User: What surface does this nanobody cover on its target, the DNA polymerase III subunit beta from Vibrio?

Target: MKKLALALFVLMITACTSPSSNLSKINWTQGNLAALSDTAVQLKSNLWIDKMPKVDGTTENQSLNGTLMLDTSGELSAELVVQMVVIKQKDNTWIVQGDETELRTLSENLWEVVFTTEIPVDVEKRVHVALELSDKNGDVWLVERNVAIDKVY

Starting nanobody: QVQLVESGGALVQPGGSLRLSCAASGFTSYTALMRWYRQAPGKEREWVATISLLKGSTAYEDSVKGRFTISRDDARNTVYLQMNSLKPEDTAVYYCAKLIPDPVTGRMVFSWGQGTQVTVSS

In silico complex, binder last:
Amino acid sequence: MKKLALALFVLMITACTSPSSNLSKINWTQGNLAALSDTAVQLKSNLWIDKMPKVDGTTENQSLNGTLMLDTSGELSAELVVQMVVIKQKDNTWIVQGDETELRTLSENLWEVVFTTEIPVDVEKRVHVALELSDKNGDVWLVERNVAIDKVY
Amino acid sequence: QVQLVESGGALVQPGGSLRLSCAASGFTSYTALMRWYRQAPGKEREWVATISLLKGSTAYEDSVKGRFTISRDDARNTVYLQMNSLKPEDTAVYYCAKLIPDPVTGRMVFSWGQGTQVTVSS
């Protein structure tokens, strides 16, 4: 009895699970259209790497650039916050924090989130993109799967 | 549709200066990159300079470093190329280009201007 109880207690002590992260909230199948408050928002991701200048005939620039377009049904809140951008490729996941992005208004119904990040993505493969937006009324994720990375010469 | 119009090309003596302008008009999504290219007679078009609209960072082809400066005026949607200490080898048609999403494919492509002639000669 005592030895069996001690063994069960030791098993309970060694059960350490990884902490949950915000990444576990991402539904990678949800799609690129969501509502934030009463406004529909649609994501279109444009990802690219600048191949100029060349060094010794090869490019050493590995910065990933993104222009995430937001097409909206109405004007978004001035209090809108970009929380993060998440790039997933196979089993790898990279986070661009919201304070590393710029949110720009092109028109009432067209906004963009822009970033440049240094990550070791395979530029010959597609990625999945998730964008987290929030305002005073809540948070929303927008997901676009199978986004190509354009090489720009 | 995006339209790019270059201006400022002229005939100039060696050692002179010119400022080229590239005005963008029409509906555009924001892109993070504008460039200058040039094409001399009988040669392939070559990259000259880049400005990143995100960070304002610049890059130059080696033969123009220290002589050419790319800059921007966001209020006018215009990019400039200041060219100093001009040499006969700088003679070319100069093109600006803006990186935009292709409206059909959604891939990032350059939209090109018509070009402006720069001639450096005695």
């Amino acid at each position: 009895m005592k030895k069996l109880a001690l063994a069960l207690f030791v098993l309970m002590i060694t059960a350490c699970t990884s902490p949950s992260s915000n990444l576990s909230k991402i539904n990678w199948t949800q799609g690129n259209l969501a509502a934030l408050s009463d406004t529909a928002v649609q994501l279109k991701s444009n990802l690219w790497i600048d191949k100029m200048p060349k060094v010794d005939g090869t490019t050493e620039n590995q910065s990933l650039n993104g222009t995430l377009m937001l097409d909206t049904s109405g004007e978004l809140s001035a209090e809108l916050v970009v929380q993060m951008v998440v790039i997933k490729q196979k089993d790898n996941t990279w986070i661009v924090q919201g304070d590393e992005t710029e949110l720009r208004t092109l028109s009432e119904n067209l906004w963009e989130v822009v970033f440049t990040t240094e990550i070791p993505v395979d530029v010959e493969k597609r990625v999945h993109v998730a964008l987290e937006l929030s305002d005073k009324n809540g948070d929303v994720w927008l997901v676009e799967r199978n986004v190509a990375i354009d090489k720009v010469y | 549709q995006v339209q790019l119009v270059e201006s400022g090309g002229a005939l100039v003596q060696p050692g002179g200066s010119l400022r080229l302008s590239c005005a963008a008009s029409g509906f555009t999504s924001y892109t993070a990159l504008m460039r200058w290219y040039r094409q001399a007679p009988g040669k392939e078009r070559e990259w000259v300079a880049t400005i990143s609209l995100l960070k304002g960072s610049t890059a130059y082809e080696d033969s123009v470093k220290g002589r050419f400066t790319i800059s921007r005026d966001d209020a006018r949607n215009t990019v400039y190329l200041q060219m100093n200490s001009l040499k006969p080898e700088d003679t070319a048609v100069y093109y600006c280009a803006k990186l935009i999403p292709d409206p059909v494919t959604g891939r990032m492509v350059f939209s090109w201007g018509q070009g402006t002639q720069v001639t450096v000669s005695s």

Advisor: It covers a face made mostly of strands, where the target's hydrophobic W48, V114 and V152 lie among charged residues such as D50, R104 and E112. Numbering is sequential along each chain, without an antibody scheme. All structures and changes in binding here are computed rather than measured.

User: What does L to I at position 33, in CDR1, do?

Advisor: Predicted stability is about the same, so the starting sequence remains the working design. Leucine rests against target W48 and D50, while isoleucine only grazes D50 and V152, at no evident cost.

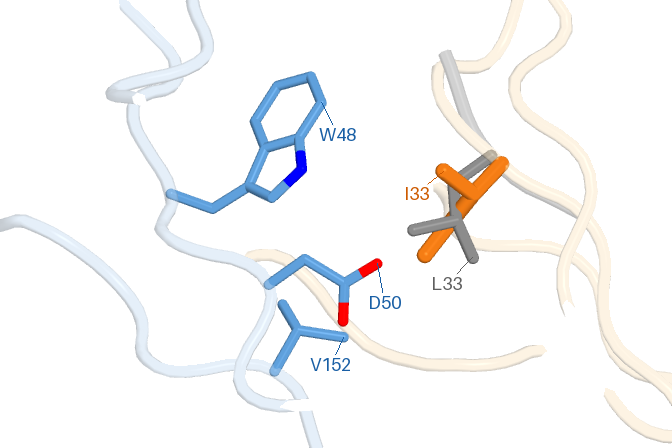
L to I at position 33 near target W48, D50 and V152, with the old side chain gray, the new one orange and target residues blue. These views use one predicted model apiece and draw its polar contacts as dashes; the text follows the consensus of the predictions, so the two can differ.

User: And T to K at position 50, in CDR2?

Advisor: This substitution is predicted to destabilize the complex and is dropped. Threonine hardly reaches target D50, whereas lysine forms a salt bridge with it and meets M52. However, binder L33, R35 and W47 lose contacts, suggesting that lysine crowds an occupied site.

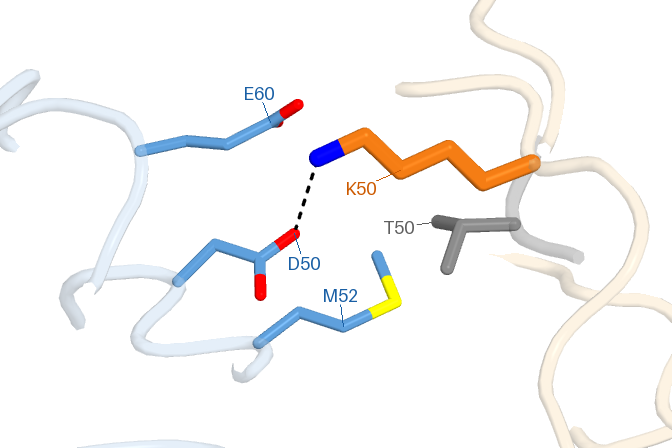
T to K at position 50, with target D50 and M52.

User: What about R to N at position 35, in CDR1, with L to F at position 54, in CDR2?

Advisor: The pair is predicted to destabilize the complex greatly and is discarded. Binder R35 pairs with target D50 and hydrogen-bonds to the V152 and Y153 backbone, while binder L54 lies against target V114 and F115. The candidate cannot be placed reliably, and neither substitution can be singled out.

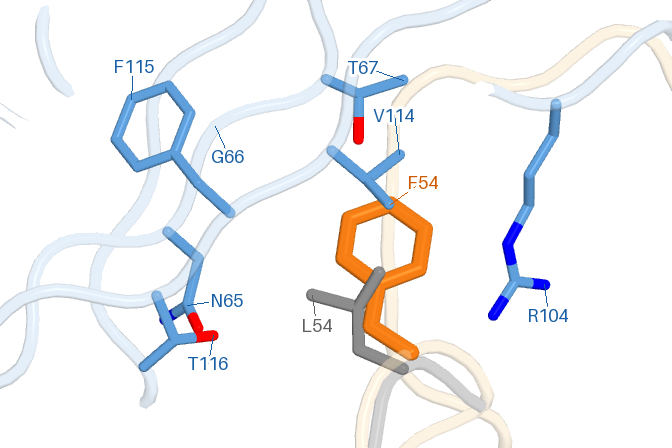
L to F at position 54, laid onto the earlier pose near target V114 and F115.

User: K to G at position 55, in CDR2, with F to W at position 110, in CDR3?

Advisor: Strong destabilization is predicted, so neither is kept. Glycine gives up lysine's contact with target T116, and tryptophan trades contact with target V152 for a hydrogen bond to the Y153 backbone. Binder R35 and Y37 lose bonds to that stretch, perhaps displaced by the larger ring.

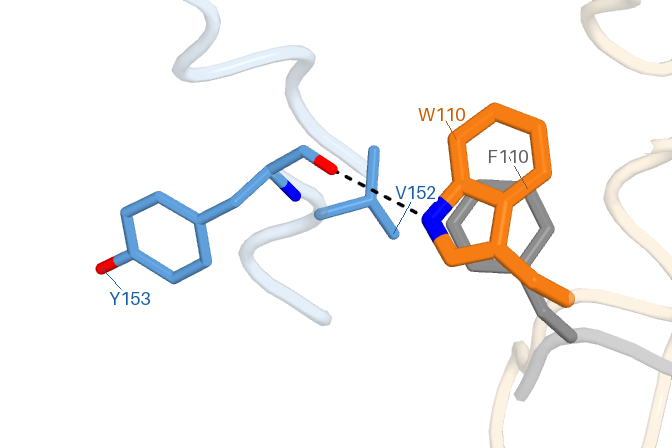
F to W at position 110, with target V152 and Y153.

User: How does L to W at position 99, in CDR3, fare?

Advisor: It is predicted to stabilize the complex, and this candidate becomes the working design. Tryptophan keeps leucine's contacts with target W48 and V152 and reaches D150, plausibly filling the patch better. Binder F27 and T31 gain contacts with target L106 and E112 respectively, although binder R107 loses its salt bridge to D150.

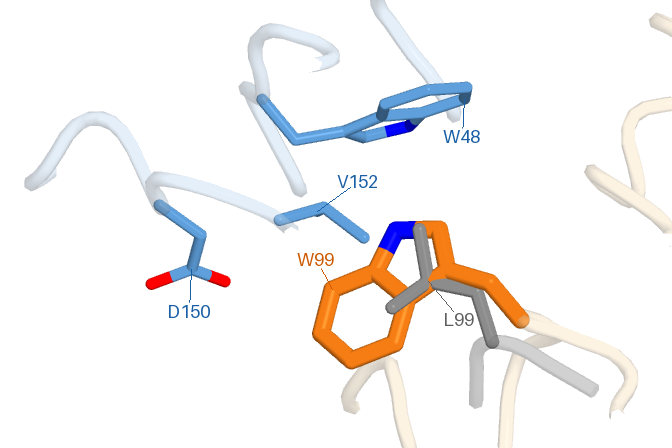
L to W at position 99, with target W48, D150 and V152.

User: T to S at position 31, in CDR1, with G to Y at position 106, in CDR3?

Advisor: Together they are predicted to stabilize the complex, and both are carried forward. Serine retains threonine's hydrogen bonds to target T67 and E112. Tyrosine keeps glycine's backbone bond to target N46, spreads across K44, M69, D71 and L110, and hydrogen-bonds to D71. That coverage may help, but its share is not isolated.

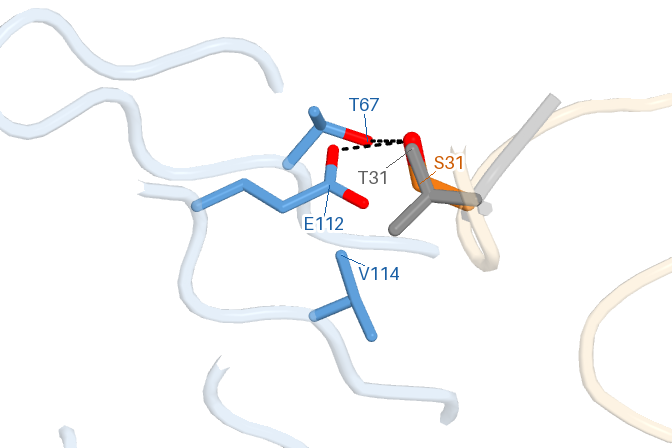
T to S at position 31, with target T67, E112 and V114.

User: S to Y at position 52, in CDR2?

Advisor: The prediction hardly moves, so serine stays. Unlike serine, tyrosine hydrogen-bonds to target D50, but binder L33 loses touch with D50 and binder R35 loses its bond to target V152, possibly cancelling the gain.

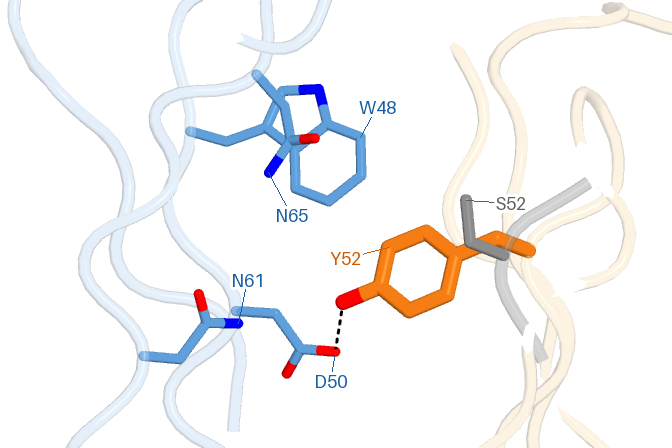
S to Y at position 52, with target W48 and D50.

User: T to R at position 28, in CDR1?

Advisor: No real change is predicted, and threonine remains. Either side chain merely brushes target L106.

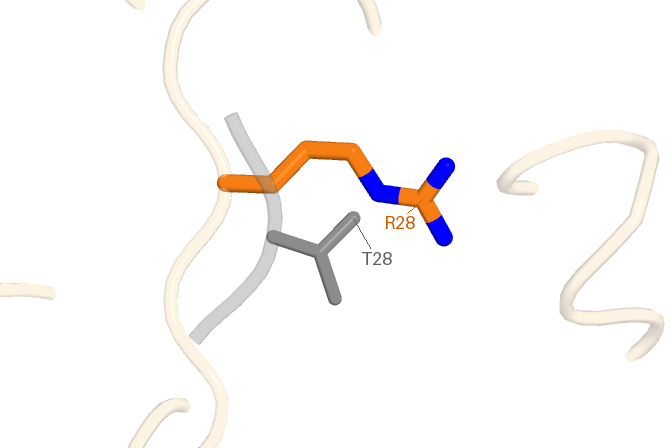
T to R at position 28, with no target residue close enough to draw.

User: What of F to I at position 27, in CDR1, with Y to L at position 106?

Advisor: This candidate is predicted to be about as stable and is not adopted. Isoleucine largely withdraws from target L106. Leucine covers the same target residues as tyrosine without the D71 hydrogen bond, suggesting that bond is dispensable.

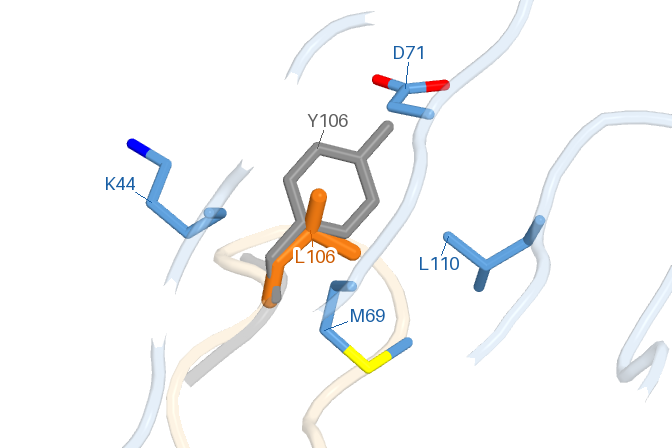
Y to L at position 106, with target K44, M69, D71 and L110.

User: L to V at position 54 with P to Y at position 101, in CDR3?

Advisor: They are predicted to destabilize the complex severely and are set aside. In the working design, L54 meets target E102, V114 and F115, and P101 sits against target T67 and M69. Tyrosine may not fit there, but the candidate's placement is too uncertain to tell.

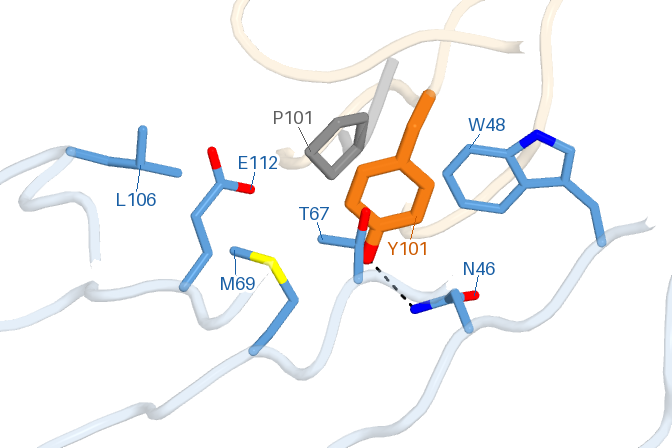
P to Y at position 101, with target W48, T67 and M69.

User: F to Y at position 27?

Advisor: Modelled stability stays level, so phenylalanine is retained. Tyrosine keeps the contact with target L106 and adds L110 without apparent benefit.

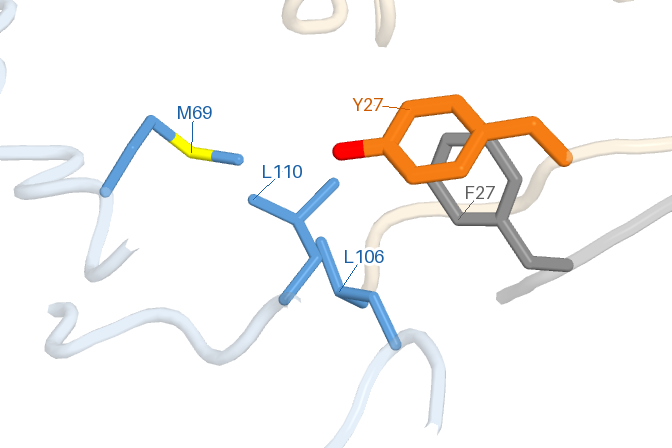
F to Y at position 27, with target L106 and L110.

User: And R to S at position 35?

Advisor: This is predicted to destabilize the complex sharply, so arginine stays. Serine loses the salt bridge to target D50, the contact with M52 and the bond to the V152 backbone. Binder S31 and P101 also lose contacts. Arginine's reach and charge appear to anchor the interface.

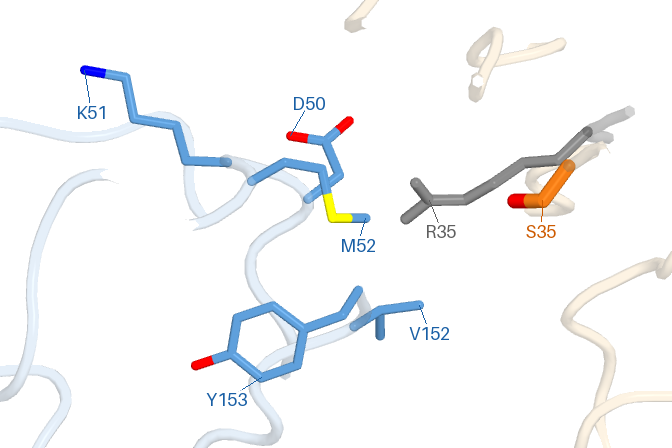
R to S at position 35, with target D50, M52 and V152.

User: W to L at position 99 with Y to G at position 106?

Advisor: These reversions are predicted to destabilize the complex and are not kept. Leucine still meets target W48 and V152 with a smaller side chain, glycine gives up tyrosine's broad contact, and binder P101 shifts from target T67 and M69 to N46.

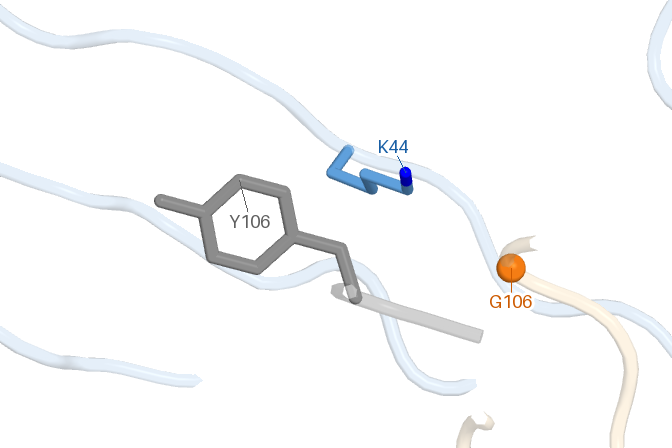
Y to G at position 106 near target K44, with the old binder laid onto the new pose.

User: Y to R at position 30, in CDR1, with Y to G at position 106?

Advisor: The predicted effect is neutral, leaving the working design unchanged. Arginine, like tyrosine, lies against target R104, though now with like charges close together. Glycine keeps only the backbone bond to target N46. Unless arginine compensates, the ring at 106 matters little, which points to losing binder W99 as the previous candidate's likelier problem.

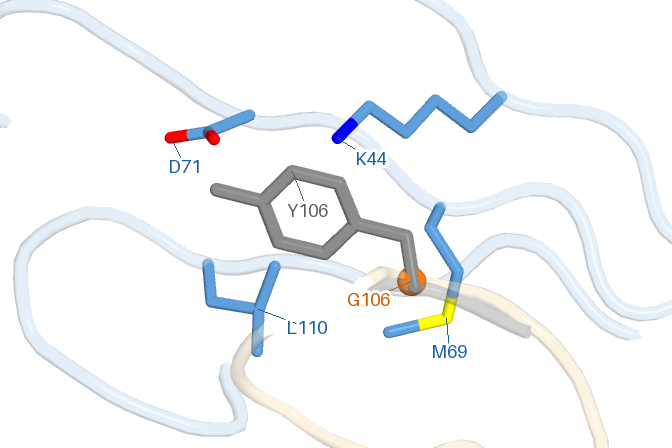
Y to G at position 106, with target K44, M69, D71 and L110.

User: Y to H at position 106?

Advisor: Stability is expected to be similar, and tyrosine stays. Histidine, another polar ring, reproduces its contacts, including the hydrogen bond to target D71.

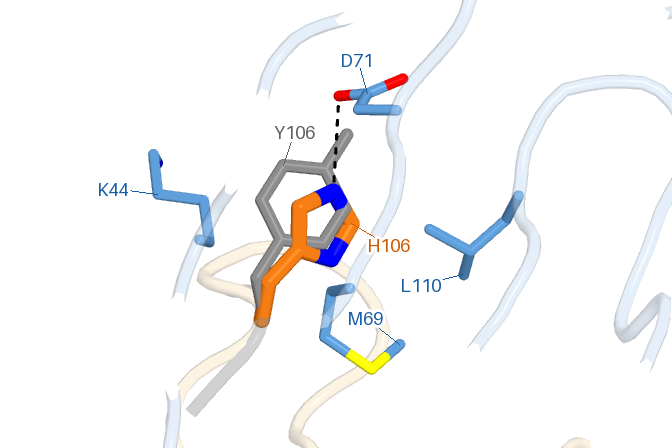
Y to H at position 106, with target K44, M69, D71 and L110.

User: S to R at position 29, in CDR1, with P to Y at position 101?

Advisor: A large destabilization is predicted, and both are dropped. Binder S29 hydrogen-bonds to target E112 and binder P101 meets target T67 and M69, but no dependable structure shows what replaces these contacts. Both candidates with Y101 fare badly, casting suspicion on it without isolating it.

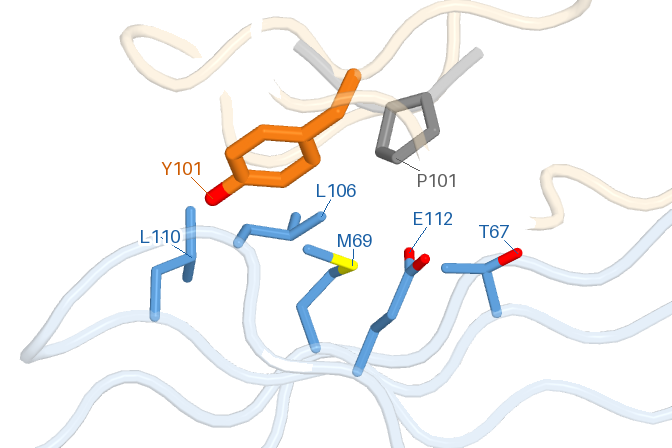
P to Y at position 101, with target T67, M69 and E112.

User: A to G at position 32, in CDR1?

Advisor: Glycine is predicted to stabilize the complex and joins the working design. Alanine has no consistent target contact, glycine only skims target W48, and binder S31 loses its bond to target E112. The contacts do not explain the gain.

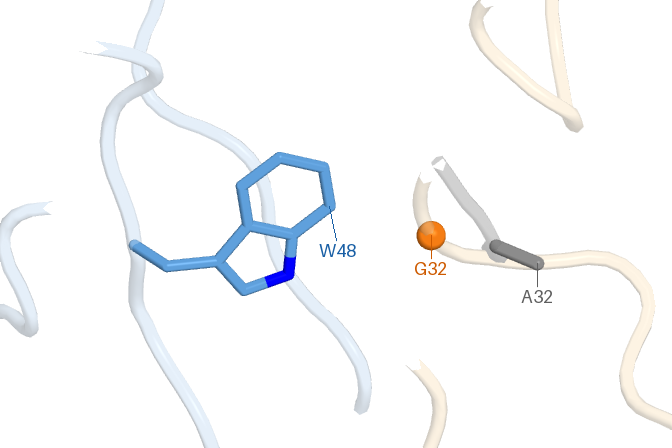
A to G at position 32, with target W48.

User: K to H at position 55?

Advisor: It makes little predicted difference, so lysine remains. Contact with target T116 fades, while binder W99 picks up target D150.

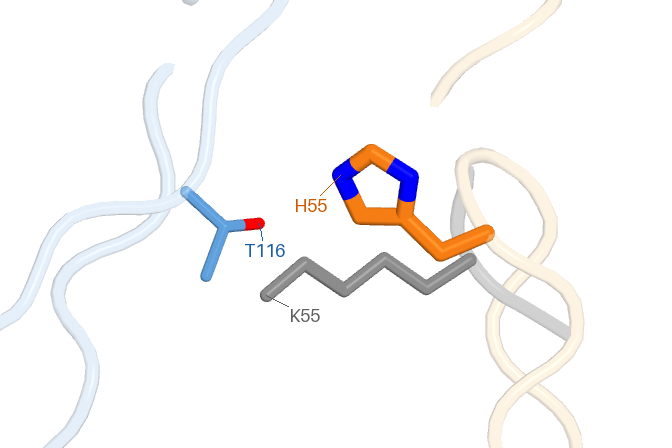
K to H at position 55, with target T116.

User: Which design comes out best overall?

Advisor: The one carrying T to S at position 31, A to G at position 32, L to W at position 99 and G to Y at position 106. Together these are predicted to stabilize the complex greatly relative to the start, with a confidently modelled interface.

Final nanobody: QVQLVESGGALVQPGGSLRLSCAASGFTSYSGLMRWYRQAPGKEREWVATISLLKGSTAYEDSVKGRFTISRDDARNTVYLQMNSLKPEDTAVYYCAKWIPDPVTYRMVFSWGQGTQVTVSS

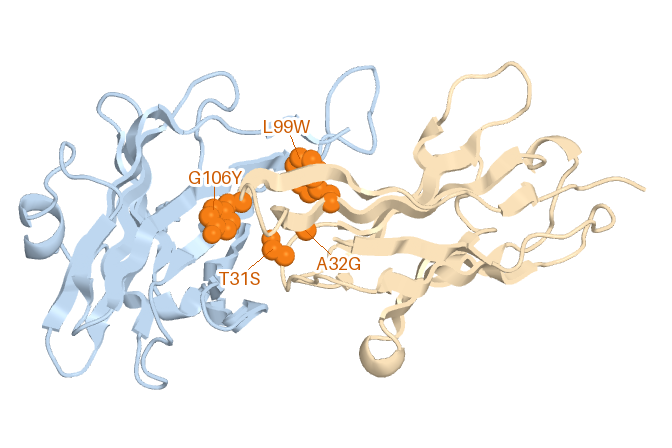
The whole final complex, with the target pale blue, the binder pale orange and side chains that differ from the start as orange spheres.

User: What does this target want from a binder?

Advisor: The predictions favor arginine at binder position 35, reaching target D50 and the terminal backbone, and a large aromatic at 99 against target W48 and V152. They also favor glycine at 32, for unclear reasons. Keeping binder L54, P101 and F110 against their mostly nonpolar patches looks prudent, though that evidence comes from paired substitutions, as does the support for S31. Binder positions 27, 28 and 106 are more permissive.

The predictions argue against shortening binder R35 and, less certainly, against a bulky ring at 101. They also give no reward for new polar contacts to target D50 or Y153 that come at the expense of those already there.